# Editing a helical minibinder against a DUF4440 protein

The starting design is a 70-residue minibinder that lays two helices across strands and loops of its target, a DUF4440 domain-containing protein from Lactobacillaceae.

Target sequence: MTDKEAVLQLYRDHNKYMVAGDVKRLGALLDDDFYLKHMTGMMQDKTTWLGEIQSGQMHYFSSDEAHVDISELSDDQAVLVGQSQVDASIHGSRNTWPLELTLHDQKIDGQWRIMYITARMY

Starting binder sequence: NLPKKERKKGIKETRKAIEIVKKAITESLNILNAFRKAGKKEEAKKVKEIIIELAAINYGLWEILQKLLS

Predicted complex (target, then binder):
């Protein structure tokens, strides 16, 4: 698997496990110091975000990939911008959100991991 | 730490506020989609900013509700 393929697979697996509510497999993609910056600017660390998915406080029903682009790729760092239509209930508000995720990835000990994500509406 | 009567009132009013904000978000997303279909980029940008602010208010109200319920 090339580095380009691995970085694309990280984004797709992230969306897949997020929709499945599979916090174990989702967590395995994330760095221990991972954080998510929501489109509101609110920051969630790894434990908090995965806990909200597990409890249902954040529930993702579907994610339809619209566009994906790898804007940076080196031997050990990558930036991927993925745009998806995400049907999610966030603290009781269910909508289809046009979300652009910017994934900042690093290759550590031969394995690609997501270090942090920033989100905005596209 | 609120007396029981005030806590019950606070829960009711907070739930009411959340429902209003939820409806505003949904309608604003409809407006955003309409501006995008019409090619009105600056109007769409302004509506996105409004949706972001409404989402922040929703989260704050949700946090208040959790504290009142705990």
């Amino acid at each position: 698997m090339t580095d380009k393929e691995a970085v694309l697979q990280l984004y797709r697996d992230h969306n897949k496990y997020m929709v499945a509510g599979d916090v174990k497999r989702l967590g395995a993609l994330l760095d221990d110091d991972f954080y998510l910056k929501h489109m509101t600017g609110m920051m969630q660390d790894k434990t908090t975000w995965l806990g909200e998915i597990q409890s249902g406080q954040m529930h993702y029903f579907s994610s339809d990939e619209a566009h994906v682009d790898i804007s940076e790729l080196s031997d050990d760092q990558a930036v991927l911008v993925g745009q998806s239509q995400v049907d999610a209930s966030i603290h009781g508000s269910r909508n289809t959100w046009p979300l652009e995720l910017t994934l900042h990835d690093q290759k550590i000990d031969g394995q690609w991991r997501i270090m942090y994500i920033t989100a905005r509406m596209y | 730490n609120l007396p029981k009567k005030e806590r019950k009132k606070g829960i009711k009013e907070t739930r009411k506020a959340i429902e209003i904000v939820k409806k505003a978000i949904t309608e604003s997303l409809n407006i955003l989609n309409a501006f995008r279909k019409a090619g009105k980029k600056e109007e769409a940008k302004k509506v996105k900013e409004i949706i972001i602010e409404l989402a922040a208010i929703n989260y704050g109200l949700w946090e208040i509700l959790q504290k009142l319920l705990s």

Binder helix 1 runs along the target from Gly92 to Trp97 and reaches its terminal Tyr122. Helix 2 meets target Thr40, Met42, His91 and Met121. All structures and binding effects described here are computed predictions, not laboratory measurements. Each design is made from, and compared with, the best one so far, called the template.

## 1. Tyr59Val

Binder Tyr59, on helix 2, rests against target Met42 and His91. Shortening it to valine is predicted to be neutral, so the template stays. Valine only grazes those residues, which suggests that the tyrosine ring contributes little here.

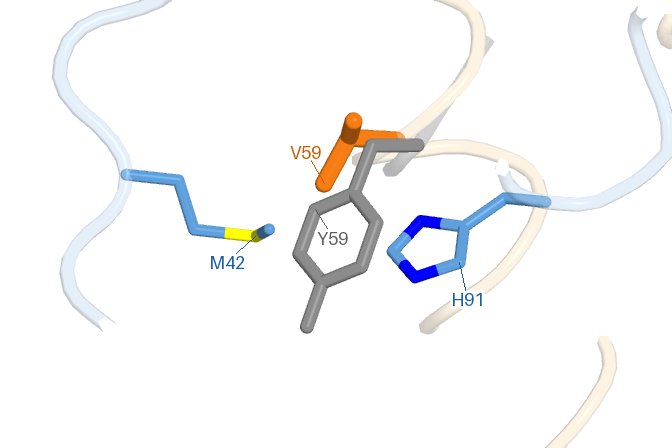
Tyr59Val beside target Met42 and His91, with the old side chain gray, the new one orange and target residues blue. Only one of the repeated predictions is pictured each time, with dashes for its possible hydrogen bonds; the text goes by what most predictions agree on, which may be fewer bonds.

## 2. Lys22Tyr

On helix 1, binder Lys22 lies against target Gly92 and Ser93 and hydrogen-bonds to the Gly92 backbone. The tyrosine design ranks lower and is dropped. Its placement on the target is uncertain, but a rigid ring may fit poorly where a flexible, polar chain sat.

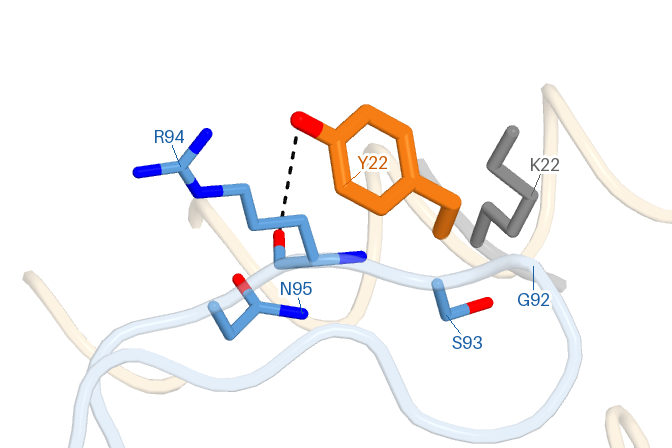
Lys22Tyr with target Gly92, Ser93, Arg94 and Asn95.

## 3. Ala56Ser

Serine adds a hydroxyl to binder Ala56, which touches target Thr40 from helix 2. Predicted binding is unchanged, and alanine stays. Serine hardly meets Thr40, while binder Asn58 gains a hydrogen bond to the target His91 backbone, so small effects may cancel.

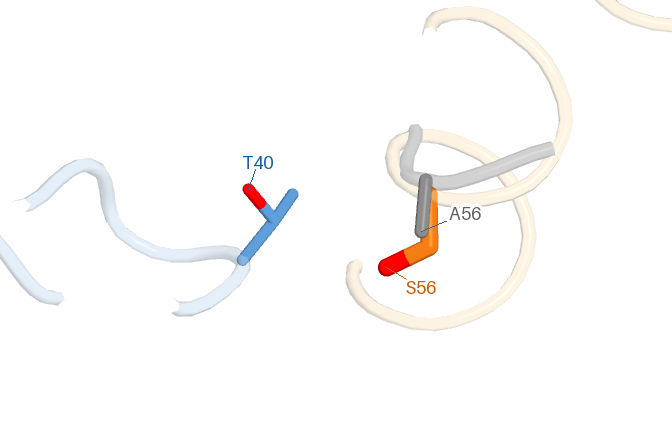
Ala56Ser next to target Thr40.

## 4. Ile51Met

Binder Ile51, a helix 2 residue in contact with target Met121, becomes methionine. This design underperforms in silico and is set aside. No reliable bound arrangement emerges. Possibly the compact, branched isoleucine supports local packing better than a longer, floppier chain.

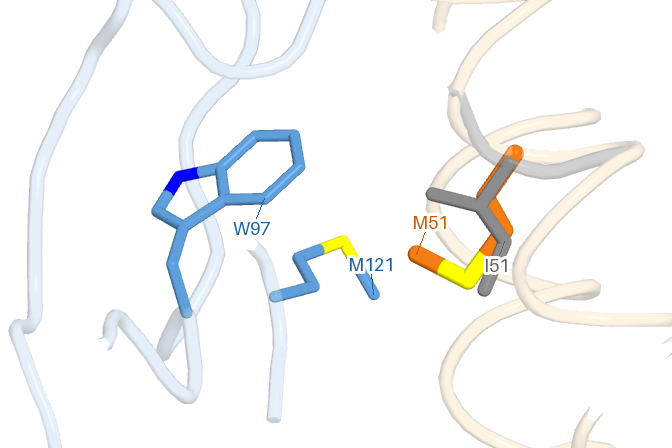
Ile51Met near target Trp97 and Met121.

## 5. Lys22Leu

Leucine replaces binder Lys22 beside target Gly92 and Ser93. The result is a predicted loss, and lysine remains. The binder cannot be placed with confidence, as with tyrosine, hinting that largely hydrophobic side chains suit this polar spot poorly.

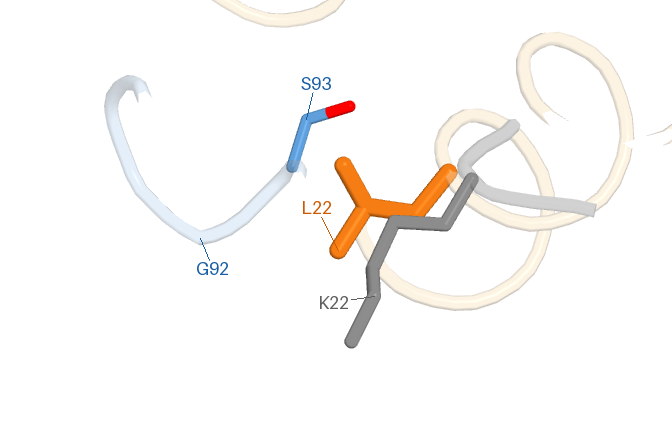
Lys22Leu alongside target Gly92 and Ser93.

## 6. Lys22Gln

Binder Lys22, the hydrogen-bond partner of target Gly92, now becomes uncharged glutamine. The design ranks level with the template, which is retained. Glutamine touches target Ser93 without bonding to Gly92, and binder Asn58 bonds to the target His91 backbone. Beside the tyrosine and leucine results, this suggests that flexibility and polarity matter more than charge.

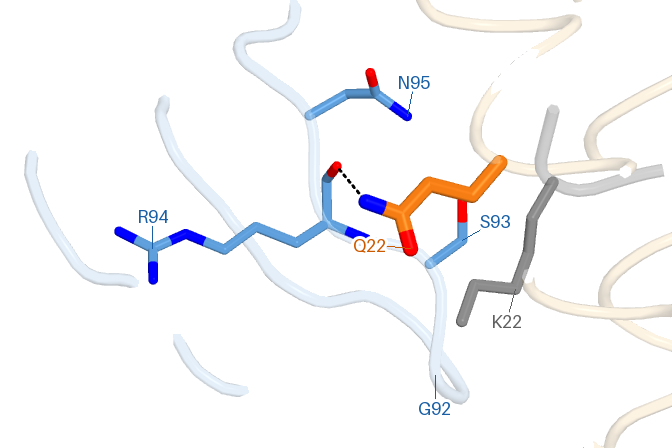
Lys22Gln with the target stretch from Gly92 to Asn95.

## 7. Ile25Pro

Binder Ile25 leans on target Trp97 from helix 1. Proline here is predicted to be neutral and is not adopted. Although it often distorts helices, proline keeps the nonpolar Trp97 contact, which may be enough. Nearby, binder Lys22 trades its Gly92 bond for one from its own backbone to target Ser93, while binder Lys48 and Asn58 bond to the backbones of target Met121 and His91, respectively.

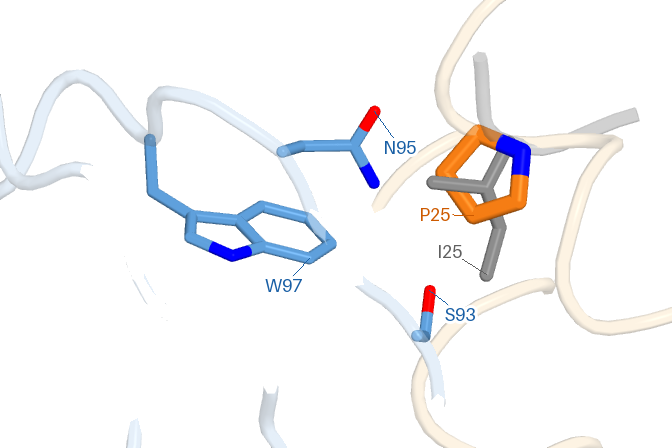
Ile25Pro with target Ser93, Asn95 and Trp97.

## 8. Tyr59Trp

Tryptophan enlarges the ring of binder Tyr59, which contacts target Met42 and His91. The design ranks far higher and becomes the template. Trp59 keeps both partners and also reaches target His38, Gln44 and Met58, so its broad indole probably fills space that tyrosine and valine leave empty. Binder Lys48 also bonds to the target Met121 backbone, while Lys22 lets go of target Gly92.

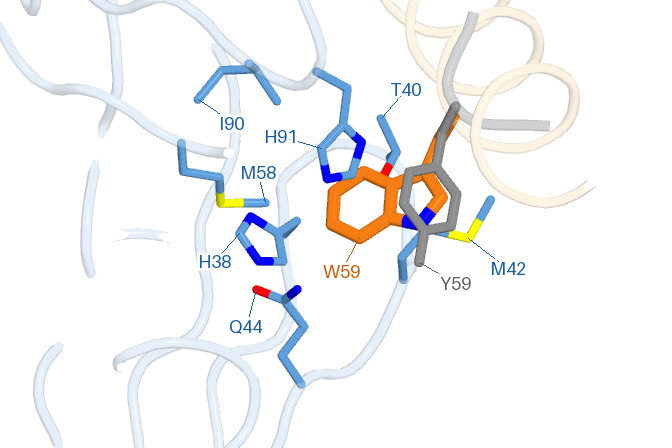
Tyr59Trp among target residues including His38, Met42, Gln44, Met58 and His91.

## 9. Trp59Gln

Glutamine replaces binder Trp59 amid target His38, Met42, Gln44, Met58 and His91. Predicted binding is sharply reduced, so tryptophan stays. Glutamine touches Met42 and hydrogen-bonds to His91 but misses the rest, and binder Lys48 loses its bond to target Met121. The new polar contact apparently cannot replace the ring's buried surface.

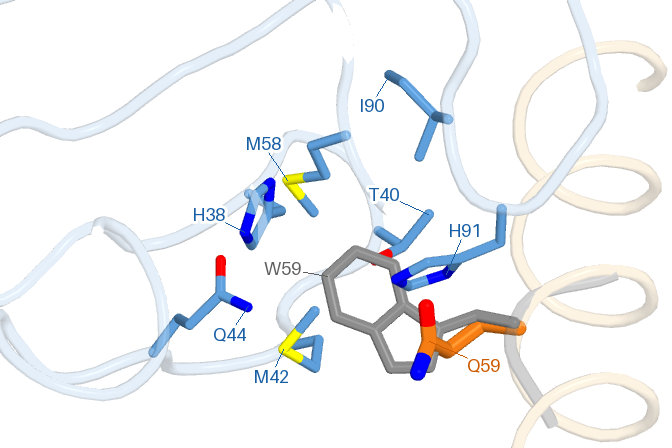
Trp59Gln with surrounding target residues, including His38, Met42, Met58 and His91.

## 10. Arg36Phe

Binder Arg36, on helix 1, hydrogen-bonds to the backbone of target Tyr122. Phenylalanine brings neither a predicted gain nor a loss and is not kept. The ring merely brushes Tyr122, so that bond seems dispensable. Elsewhere, binder Lys22 regains target Gly92, and binder Lys48 loses both its Met121 bond and its proximity to the like-charged target Arg120.

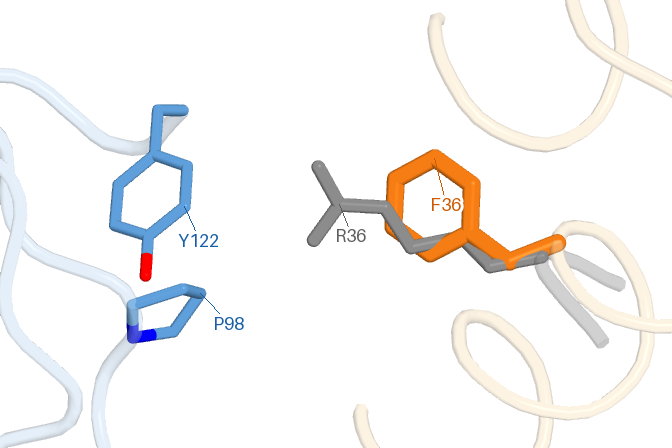
Arg36Phe near target Pro98 and Tyr122.

## 11. Ile25Asp

Aspartate puts a negative charge in place of binder Ile25, against target Trp97. The edit is predicted to be strongly deleterious and is discarded. No dependable complex is obtained, but burying a carboxylate against an aromatic ring would cost it its water. Aspartate also favors helices less, though the tolerance for proline points to charge as the likelier problem.

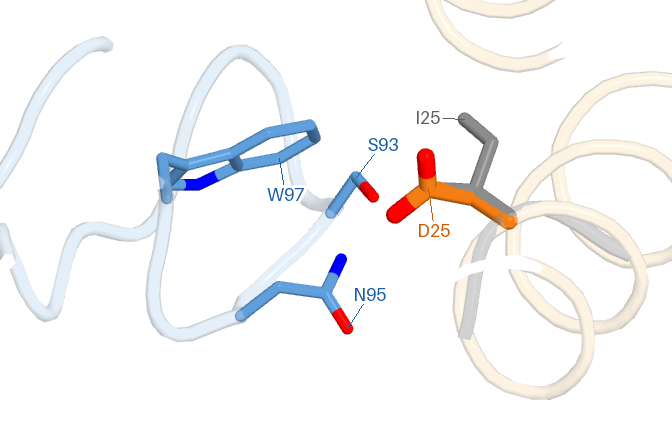
Ile25Asp, overlaid on the template's pose, with target Ser93, Asn95 and Trp97.

## 12. Thr26Ser

Serine removes a methyl group from binder Thr26, which hydrogen-bonds to target Asn95 from helix 1. The ranking holds about steady, and threonine is retained. Serine makes only marginal contact with Asn95, suggesting that this hydrogen bond adds little.

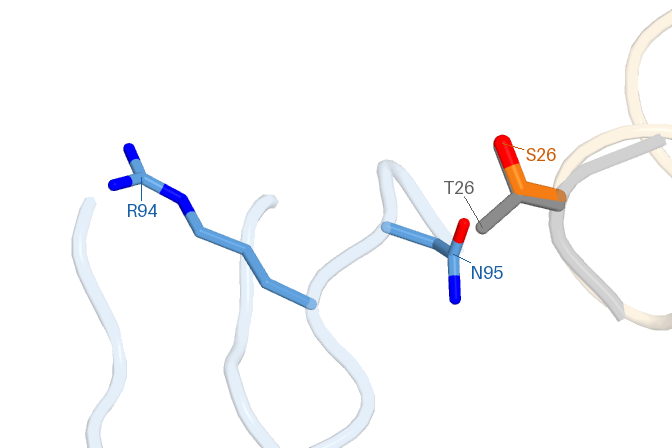
Thr26Ser beside target Arg94 and Asn95.

## 13. Leu29Ile

In the template, binder Leu29 on helix 1 covers target Asn95 and Trp97. Its isomer isoleucine leaves predicted binding unchanged and is not carried forward. Both contacts persist, so this surface appears to accept either branching pattern.

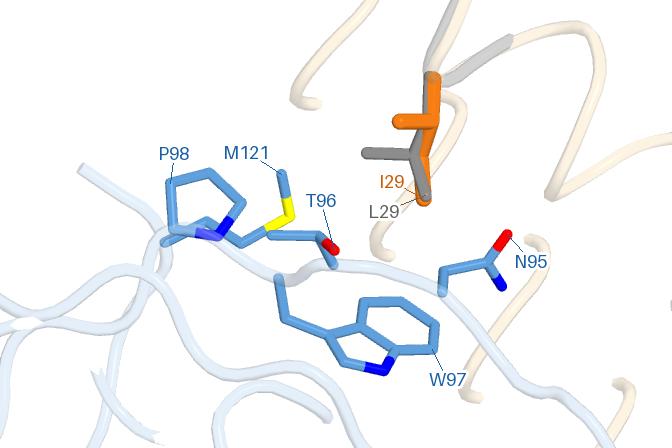
Leu29Ile with target Asn95, Trp97 and their neighbors.

## 14. Ile31Lys

Binder Ile31, on helix 1, has no consistent contact with the target. With lysine there, the design outperforms the template in silico and replaces it. Lys31 makes no lasting contact either, although binder Lys22 recovers its packing and hydrogen bond with target Gly92. That also happens with the neutral Arg36Phe, so contacts do not explain the gain. Lysine may simply suit a position away from the interface.

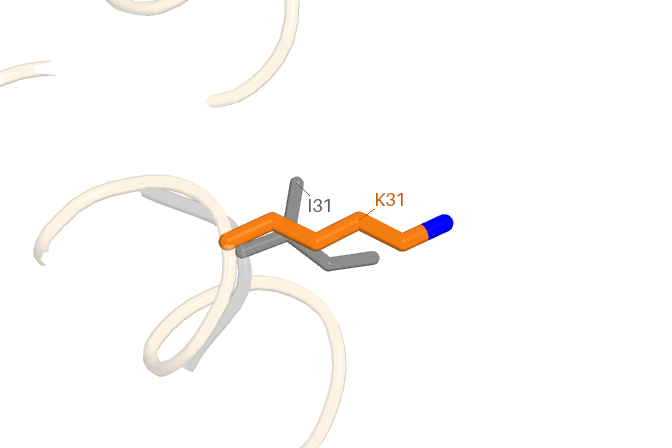
Ile31Lys, with no target residue near enough to be drawn.

## 15. Trp59Ser

Binder Trp59, spanning target His38, Met42, Gln44, Met58 and His91, becomes serine. A large predicted loss follows, and the template stands. Serine offers only a hydrogen bond to His91. Binder Trp62 also parts from target Gln57, while binder Arg36 settles against target Tyr122. As with glutamine, the missing ring surface is the likely cause.

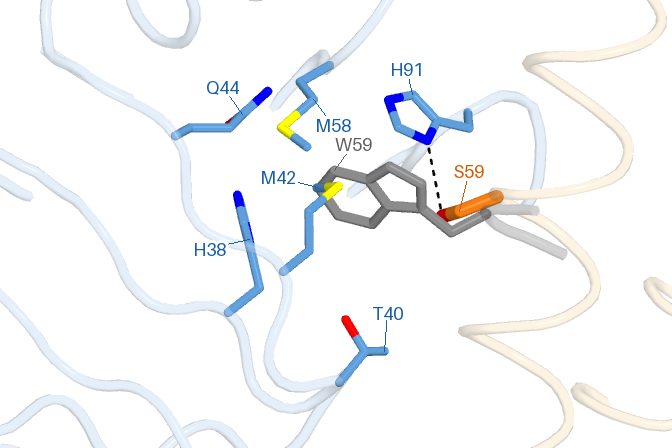
Trp59Ser among target His38, Thr40, Met42, Gln44, Met58 and His91.

## 16. Asn58His

Binder Asn58, on helix 2, only skims target Ile90, His91 and Ser93 in the template. Histidine is predicted to be beneficial, and this design becomes the template. His58 sits against His91 and Ser93, probably because its flat ring offers more surface while staying polar enough for these neighbors.

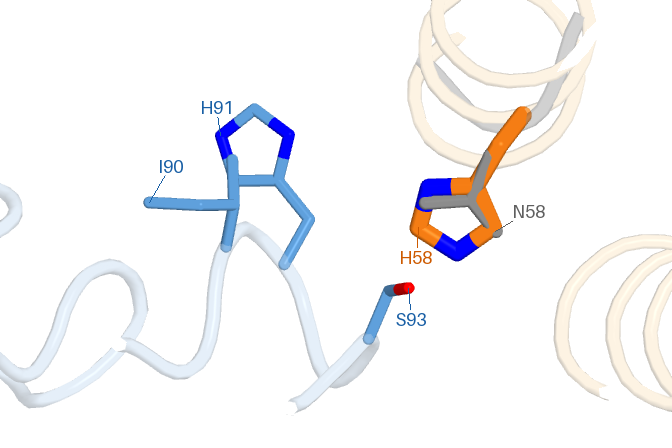
Asn58His beside target Ile90, His91 and Ser93.

## 17. Lys48Ile

Binder Lys48, on helix 2, touches target Met121 and bonds to its backbone, but lies near the positive target Arg120. Isoleucine ranks about the same, so lysine stays. Ile48 keeps the Met121 packing while shedding both the hydrogen bond and the like-charge pairing, changes that plausibly offset each other.

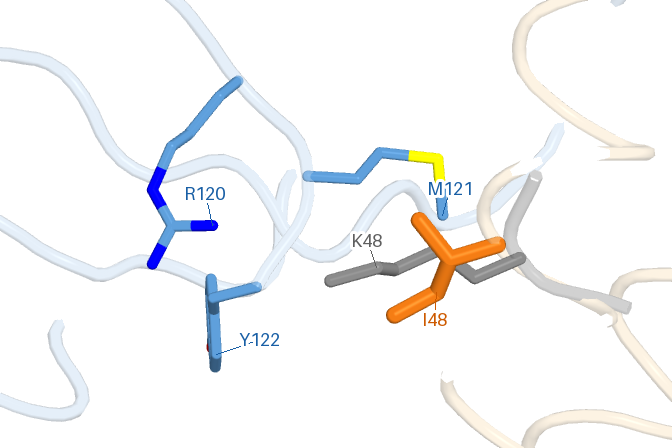
Lys48Ile with target Arg120, Met121 and Tyr122.

## 18. Arg36Tyr

Tyrosine replaces binder Arg36, which bonds to the backbone of target Tyr122. The edit is neutral in silico and is left out. Tyr36 bonds to that backbone too, while binder Lys48 loses its bond to target Met121. Since phenylalanine fares similarly without such a bond, position 36 seems permissive.

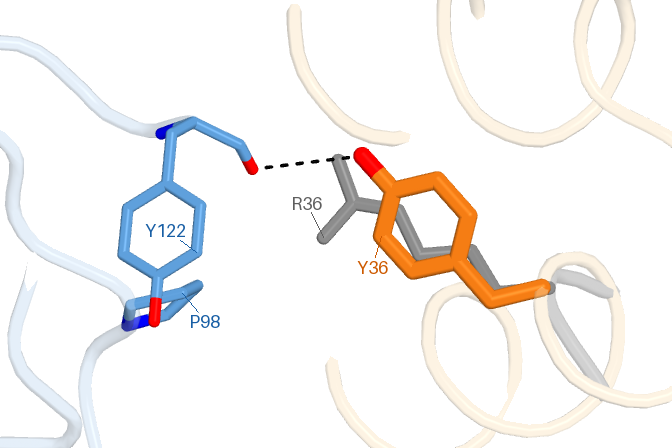
Arg36Tyr next to target Pro98 and Tyr122.

## The final design and what the target favors

The best design carries Ile31Lys + Asn58His + Tyr59Trp. It ranks far higher than the start, and its interface is predicted with confidence.

Final binder sequence: NLPKKERKKGIKETRKAIEIVKKAITESLNKLNAFRKAGKKEEAKKVKEIIIELAAIHWGLWEILQKLLS

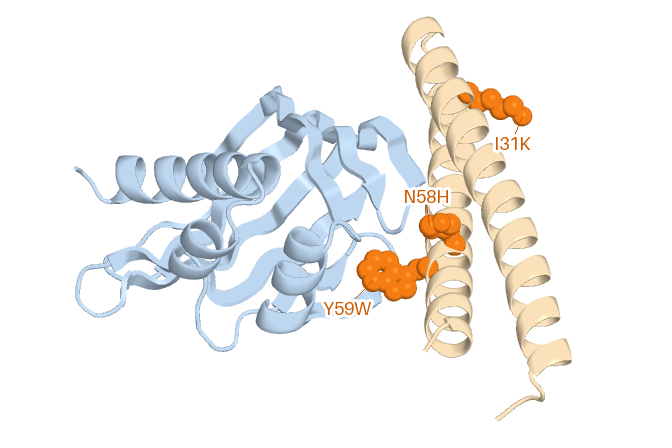
The final complex, with the target pale blue, the binder pale orange and the Ile31Lys, Asn58His and Tyr59Trp side chains as orange spheres.

Above all, the predictions favor tryptophan at binder position 59, where a broad ring reaches target His38, Met42, Gln44, Met58 and His91. Next to it they prefer histidine at 58, against target His91 and Ser93. Away from the interface, lysine is preferred to isoleucine at 31, for unclear reasons.

The supporting binder positions appear to need a nonpolar side chain at 25 against target Trp97, isoleucine rather than methionine at 51 against target Met121, and a flexible polar one at 22 near target Ser93. Binder positions 26, 29, 36, 48 and 56 tolerate the edits tried without a predicted gain.

The predictions argue against smaller polar residues at 59, a negative charge at 25, and leucine or tyrosine at 22. Overall, they favor well-fitted packing over any single hydrogen bond.